# Substitutions in a minibinder against a DUF3253 protein

The target is a DUF3253 domain-containing protein from Alphaproteobacteria.

Target sequence: MAMPSPNPAQFLSSLLSAVHELTGRRPPPTWTHVDKVQTRLGTANRDAIDAAIRVAVAKGWLRADGDPPSSITLTVGGIKLISPGEAGAKPK

Starting minibinder, 92 residues: MSKEFEEYLKKFSPEEQERLRKAYEEIEKNYGEEIKEIVKKYPPGKTEEERAERSEKGSEAILKFLKSRGYKSNGGLPFVVELLALKYGLDQ

Modelled complex:
């Protein structure tokens, strides 16, 4: 069995961070291709990415389009999870 | 088209830019009034968090509407929705 990252929570966090960086910190929703996310993560394991996407969608942190997913975006909830001060581009 | 719209398109290959532009123009021509009415259901927010939530929910409504009209998740539809959101000021 091809194993995903030894730390699934850490892999999921890396996935969310990769989406955030690829969308250029633009206000949500800003979509990106799953292929670009895979390239940034540096893994050949697309199944692990697809599984992590399903978890993130179920938690409300990502939205995905396509089956299997081809495009994804962070939700406001996902941004709050990984960058609390940035959600909604809150001014200080 | 606006400067922001043209800057958005530059992140895509020239072939993808042309496909997205044509899809945007077709959808705008056929459903622009209905999309405008959808946007009206999500009035501008007073805070950055409210504007981000508006953009997210309004964009989701547009995407759902287009899928109900037979548009497919073939790798481009969410990007066309982003273009429509820019057109109708959903990020305000």
């Amino acid at each position: 069995m091809a194993m995903p990252s030894p730390n699934p929570a850490q892999f999921l966090s890396s996935l969310l961070s990769a989406v955030h960086e690829l969308t250029g910190r633009r206000p949500p929703p800003t979509w990106t291709h799953v292929d670009k996310v895979q390239t940034r993560l540096g893994t050949a394991n697309r199944d692990a990415i697809d599984a992590a996407i399903r978890v993130a969608v179920a938690k409300g942190w990502l939205r995905a389009d396509g089956d299997p997913p081809s495009s994804i975006t962070l939700t406001v909830g996902g941004i709050k999870l990984i960058s609390p001060g940035e959600a909604g581009a809150k001014p200080k | 088209m606006s400067k922001e719209f043209e800057e958005y398109l530059k992140k895509f290959s020239p072939e993808e830019q042309e496909r997205l532009r044509k899809a945007y123009e077709e959808i705008e021509k056929n459903y622009g009034e209905e999309i405008k009415e959808i946007v009206k259901k999500y009035p501008p927010g007073k805070t950055e968090e409210e504007r981000a939530e508006r953009s997210e929910k309004g964009s989701e409504a547009i995407l759902k509407f287009l899928k109900s009209r037979g548009y497919k998740s073939n790798g481009g539809l969410p990007f066309v929705v982003e273009l429509l959101a820019l057109k109708y000021g959903l990020d305000q």

The site on the target comprises a proline-rich loop from R25 to H33, strand residues including R63, D65 and S71, and a helix bearing V76 and K80. The binder faces it mainly with helices 3 and 4. All structures and outcomes here are computed predictions, not measurements. Each round is compared with the baseline, the best design so far.

## Round 1: P78K

P78K is predicted to be strongly unfavorable. In helix 4, the binder's proline rests against target W31 and D65, whereas the lysine variant cannot be placed reliably. Lysine could in principle pair with the aspartate, but a compact, rigid ring may fit here better. The baseline stands.

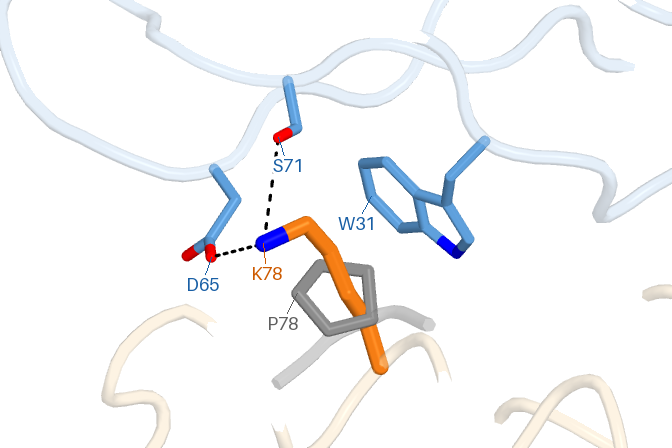
P78K beside target W31, D65 and S71, with the old side chain gray, the new one orange and target residues blue. Throughout, dashed lines are the polar contacts of just the one model drawn; the text counts only contacts that most of the models share.

## Round 2: E48Y and A52L

The E48Y/A52L variant has higher predicted affinity than the baseline. In helix 3, binder E48 has no stable partner, but Y48 hydrogen-bonds to the backbone of target R25 and lies against P27, A87 and A89. Leucine shifts the contact at binder position 52 from target P28 to P27. Both larger side chains plausibly cover more nonpolar surface, although their contributions cannot be separated. Both are carried forward.

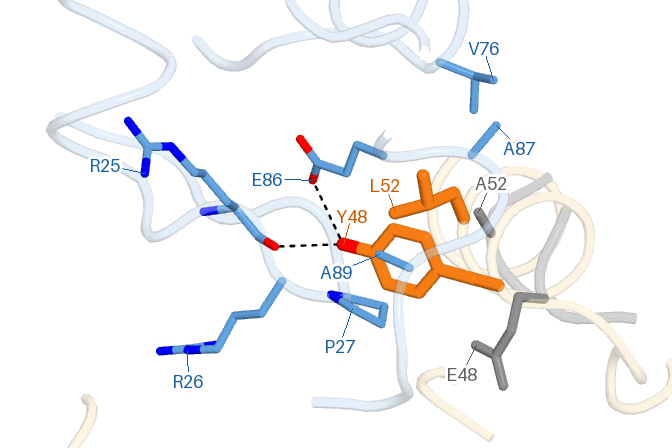
E48Y and A52L near target R25, P27, A87 and A89.

## Round 3: Y8R

Relative to the baseline, Y8R strengthens the modelled interaction. This helix 1 tyrosine has no persistent contact in the baseline. Arginine hydrogen-bonds to target T30 and the backbone of R26, P27 and P28, and also leans on P28. A proline-rich loop offers carbonyl acceptors but few donors, which probably suits arginine. The substitution is kept.

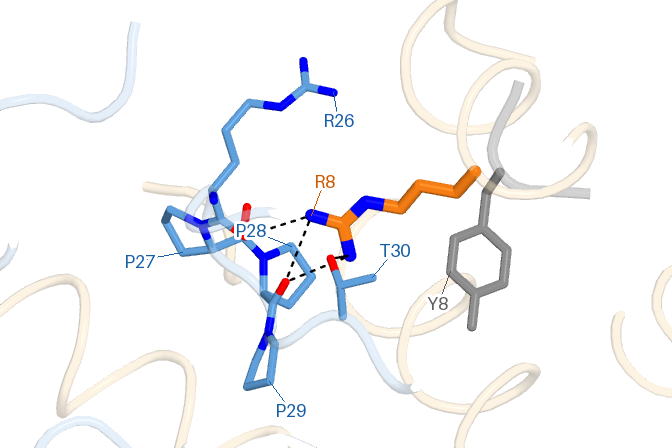
Y8R alongside target residues R26 to T30.

## Round 4: E60Q and L63F

The E60Q/L63F variant shows a computed loss in affinity. In helix 3, Q60 still touches target R63 but lacks the glutamate's salt bridge, while F63 meets target D65, which leucine only grazes. Binder R8 also loses part of its hold on the loop. Either substitution could be responsible, and neither is retained.

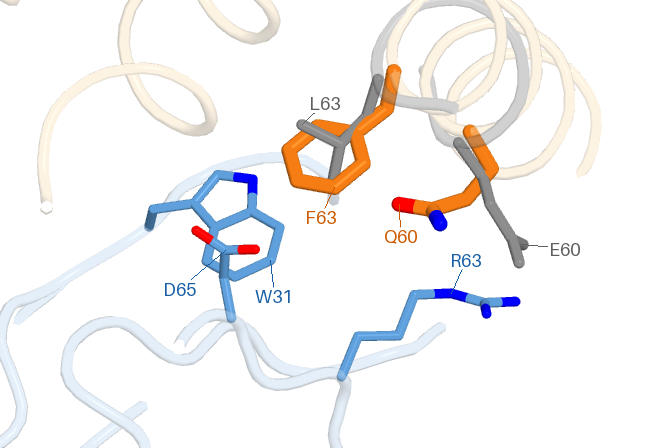
E60Q and L63F with target W31, R63 and D65.

## Round 5: E53R and P78L

Together, E53R and P78L are predicted to be unfavorable. Binder position 53 remains against target V76 but now brings a positive charge near target K80. L78 preserves the proline's contacts with target W31 and D65, though binder K67 loses its salt bridge. Repulsion or a less compact fit may be the cause. The baseline is unchanged.

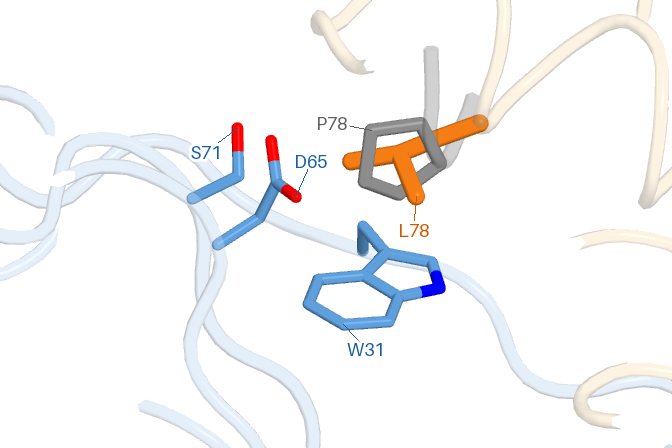
P78L with target W31, D65 and S71.

## Round 6: S55M

The expected affinity of the S55M variant is far below the baseline's. In helix 3, serine sits against target P27; methionine meets P29 instead, and binder R8 loses its hydrogen bonds to the backbone of target R26 and P28. The long, flexible side chain may alter how the loop is seated. Serine stays.

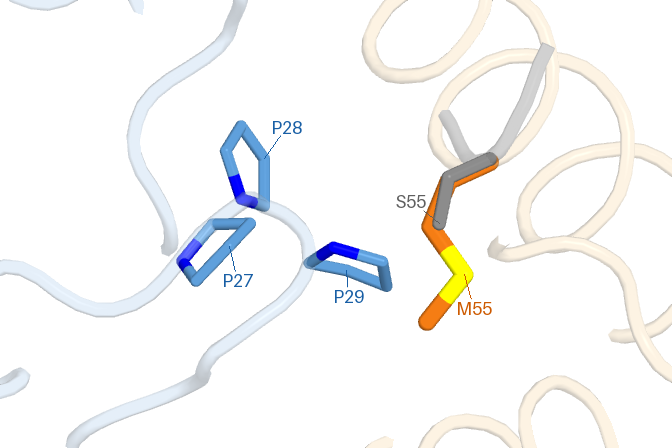
S55M beside target P27, P28 and P29.

## Round 7: K67I and L86N

K67I with L86N makes the predicted interaction much weaker. In the baseline, binder K67 forms a salt bridge with target D65, and binder L86 covers target P28. The variant has no dependable bound arrangement, perhaps because it removes a charge partner and a nonpolar contact at once. Both substitutions are discarded.

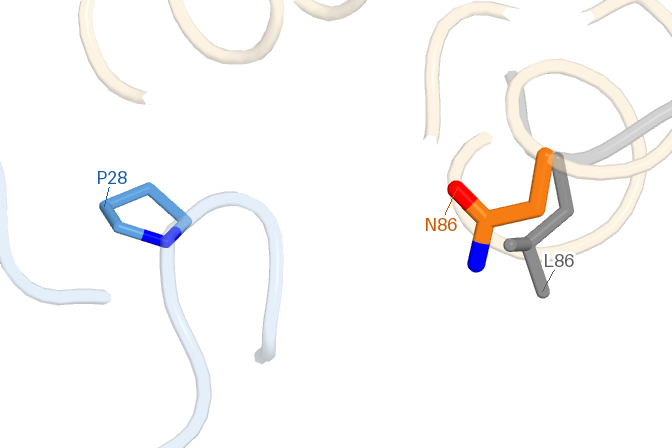
L86N next to target P28.

## Round 8: R8Y and S55Y

The R8Y/S55Y variant shows essentially no change in computed affinity. Binder Y8 lies against target T30 without the arginine's hydrogen bonds, and Y55 contacts target P28 in place of P27. Since arginine outperforms tyrosine in round 3, Y55 may compensate, as aromatic rings often pair well with proline. Bulk alone therefore seems not to explain the methionine result. The baseline remains.

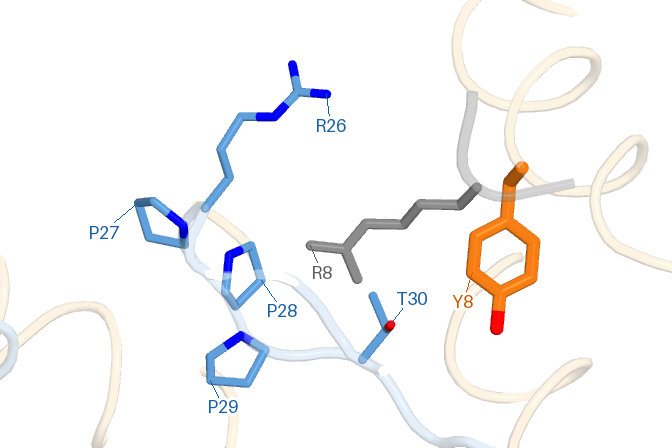
R8Y alongside target residues R26 to T30.

## Round 9: E60D

E60D has no appreciable predicted effect. The shorter acid stays in contact with target R63 but loses the salt bridge. That bridge thus appears dispensable and is unlikely to explain round 4 by itself. Glutamate is retained.

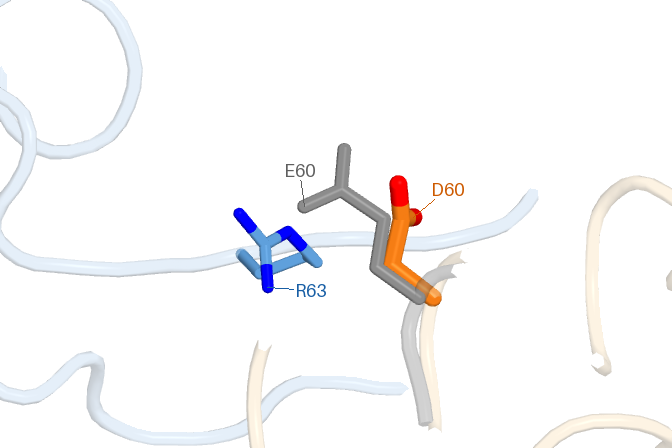
E60D next to target R63.

## Round 10: R8E and E56L

The R8E/E56L variant has far lower predicted affinity than the baseline, and its placement is uncertain. Glutamate cannot donate the hydrogen bonds that binder R8 gives the target loop. Leucine likewise cannot reproduce the side-chain hydrogen bond from binder E56 to the backbone of target V76. Either loss may matter, and the pair is dropped.

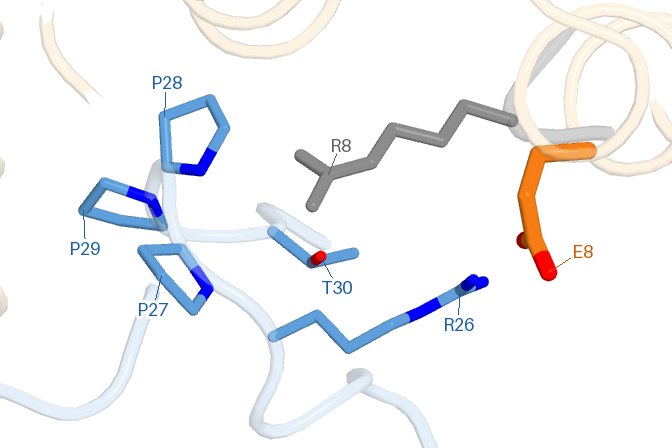
R8E, with the variant laid onto the earlier design's pose, beside target R26 to T30.

## Round 11: S59T and G76Y

Relative to the baseline, S59T with G76Y strengthens the modelled interaction. In helix 3, serine only brushes target P28 and P29, whereas threonine settles against P28 and hydrogen-bonds to target R63. Its methyl and hydroxyl groups plausibly suit this mixed surface. In a binder loop, Y76 makes only glancing contact with target H33, but the neighboring G75 backbone gains a hydrogen bond to target S71. Either substitution may contribute, and both enter the baseline.

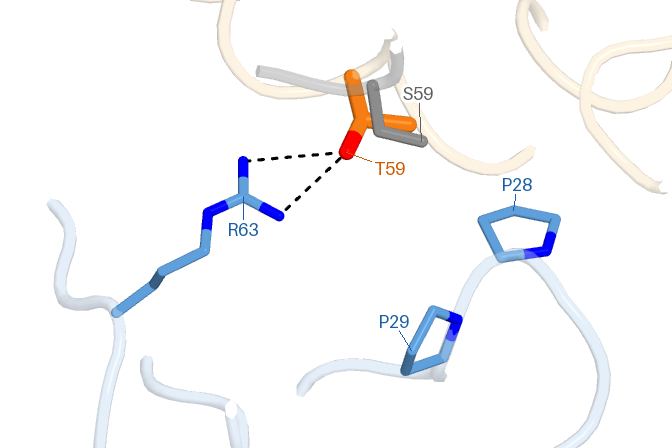
S59T with target P28, P29 and R63.

## Round 12: K67H

The K67H variant shows about the same computed affinity as the baseline. In helix 3, histidine replaces the salt bridge to target D65 with a hydrogen bond, suggesting that a polar partner can suffice here. Lysine is kept.

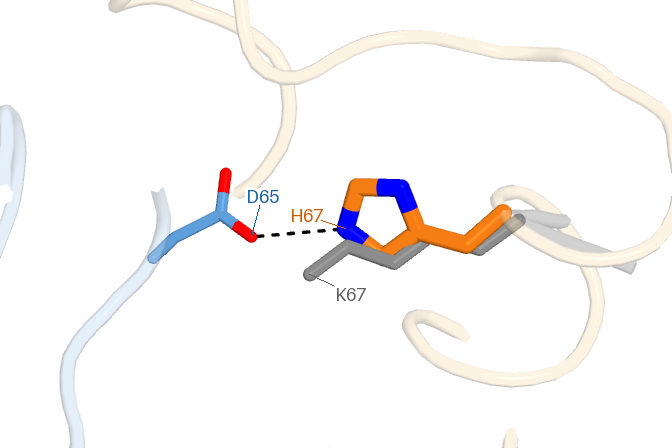
K67H next to target D65.

## Round 13: E56Q and T59S

E56Q with T59S is predicted to be unfavorable. Binder Q56 preserves the contact with target T75 and the hydrogen bond to the V76 backbone. Binder S59 loses the bond to target R63 and only skims P28 and P29. This points toward the loss of threonine, although removing the glutamate's charge may also count. Neither is adopted.

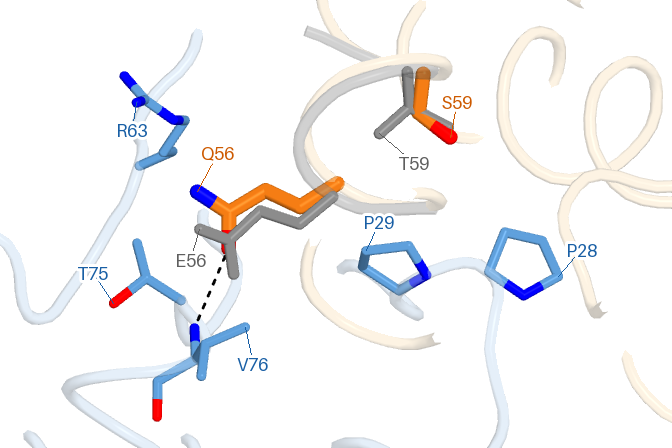
E56Q and T59S with target P28, P29, R63, T75 and V76.

## Round 14: T59W and F79L

The expected affinity of the T59W/F79L variant is much lower than the baseline's. W59 gives up target P28 and R63 for W31. In helix 4, binder F79 spans target W31, T32 and H33, but leucine reaches only W31. An oversized tryptophan, the loss of the broad phenyl ring, or both may be responsible. The baseline holds.

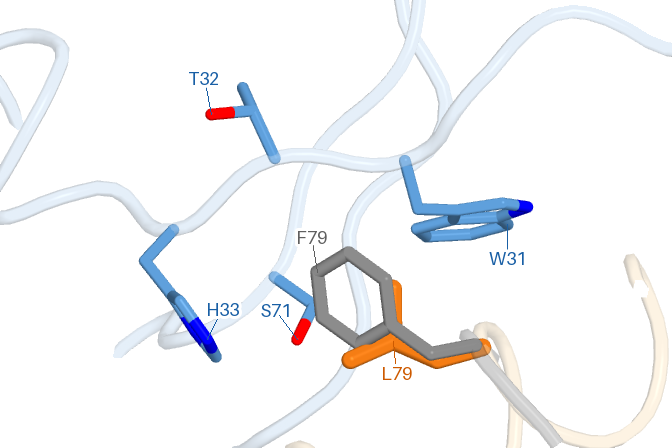
F79L with target W31, T32, H33 and S71.

## Round 15: R8V

R8V weakens the predicted interaction. Valine makes no lasting contact where arginine hydrogen-bonds to the backbone of target R26 and P28, and binder E4 loses its salt bridge to target R26. A short nonpolar side chain apparently cannot engage the loop from here. Arginine stays.

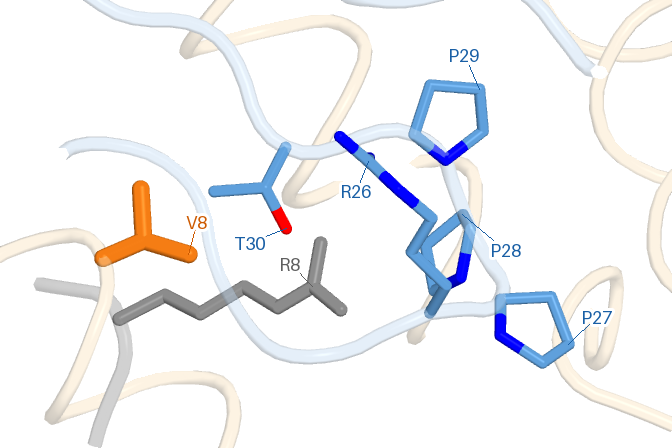
R8V alongside target residues R26 to T30.

## Round 16: E7S and F79P

The E7S/F79P variant shows a large computed loss in affinity. Binder position 7 forfeits its salt bridge to target R26, and position 79 no longer engages target W31, T32 or H33. Proline might also distort helix 4. The effects cannot be separated, and neither substitution is kept.

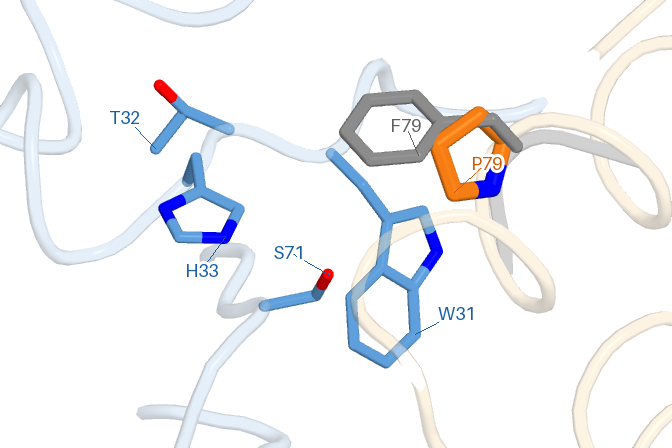
F79P with target W31, T32, H33 and S71.

## Round 17: Y76S and F79Q

Y76S with F79Q is predicted to be unfavorable. Binder S76 loses the tyrosine's faint contact with target H33. Q79 keeps target W31 and hydrogen-bonds to S71, but leaves T32 and H33. The new polar contact seemingly fails to offset the lost aromatic surfaces. The baseline is retained.

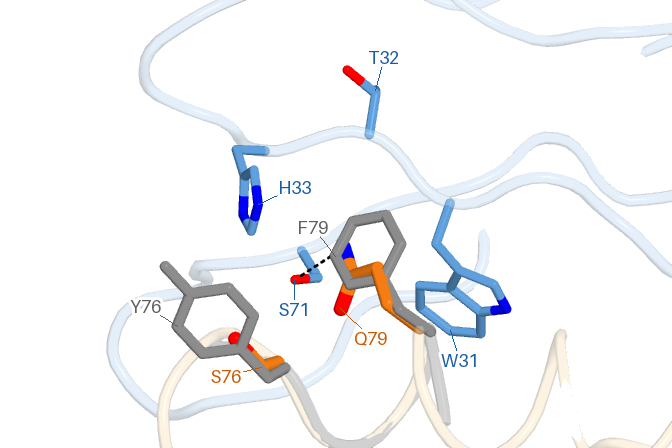
F79Q and Y76S with target W31, T32, H33 and S71.

## The design with Y8R, E48Y, A52L, S59T and G76Y

The best design overall comes from round 11. Its interface is modelled with confidence, and it is predicted to bind far better than the starting design.

Final sequence: MSKEFEERLKKFSPEEQERLRKAYEEIEKNYGEEIKEIVKKYPPGKTYEERLERSEKGTEAILKFLKSRGYKSNGYLPFVVELLALKYGLDQ

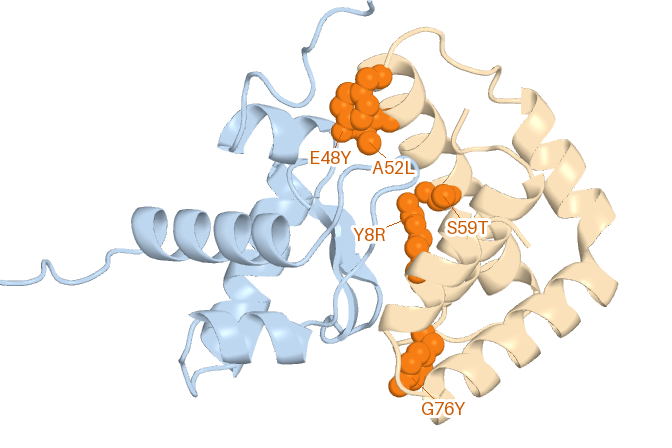
The final complex, with the target pale blue, the binder pale orange and side chains that differ from the start as orange spheres.

## What the target wants from a binder

The predictions favor a binder that covers the target's prolines while hydrogen-bonding to the backbone around them. Arginine at binder position 8 is the only gain isolated by a single substitution. Tyrosine at 48 with leucine at 52, and threonine at 59 with tyrosine at 76, are favored as pairs.

Around target W31, the models prefer a compact proline at binder position 78 and an aromatic ring at 79, although F79 is only ever changed alongside another residue. Binder E56 and E82 bond to the target backbone, and L86 adds nonpolar cover. Charge pairing looks more adaptable: binder position 60 accepts aspartate, and 67 accepts histidine.

The predictions disfavor valine at binder position 8, methionine at 55 and lysine at 78. Paired substitutions also suggest, less directly, avoiding an acid at 8, a positive charge at 53, tryptophan at 59, nonpolar residues at 56 and 67, and a polar residue at 86.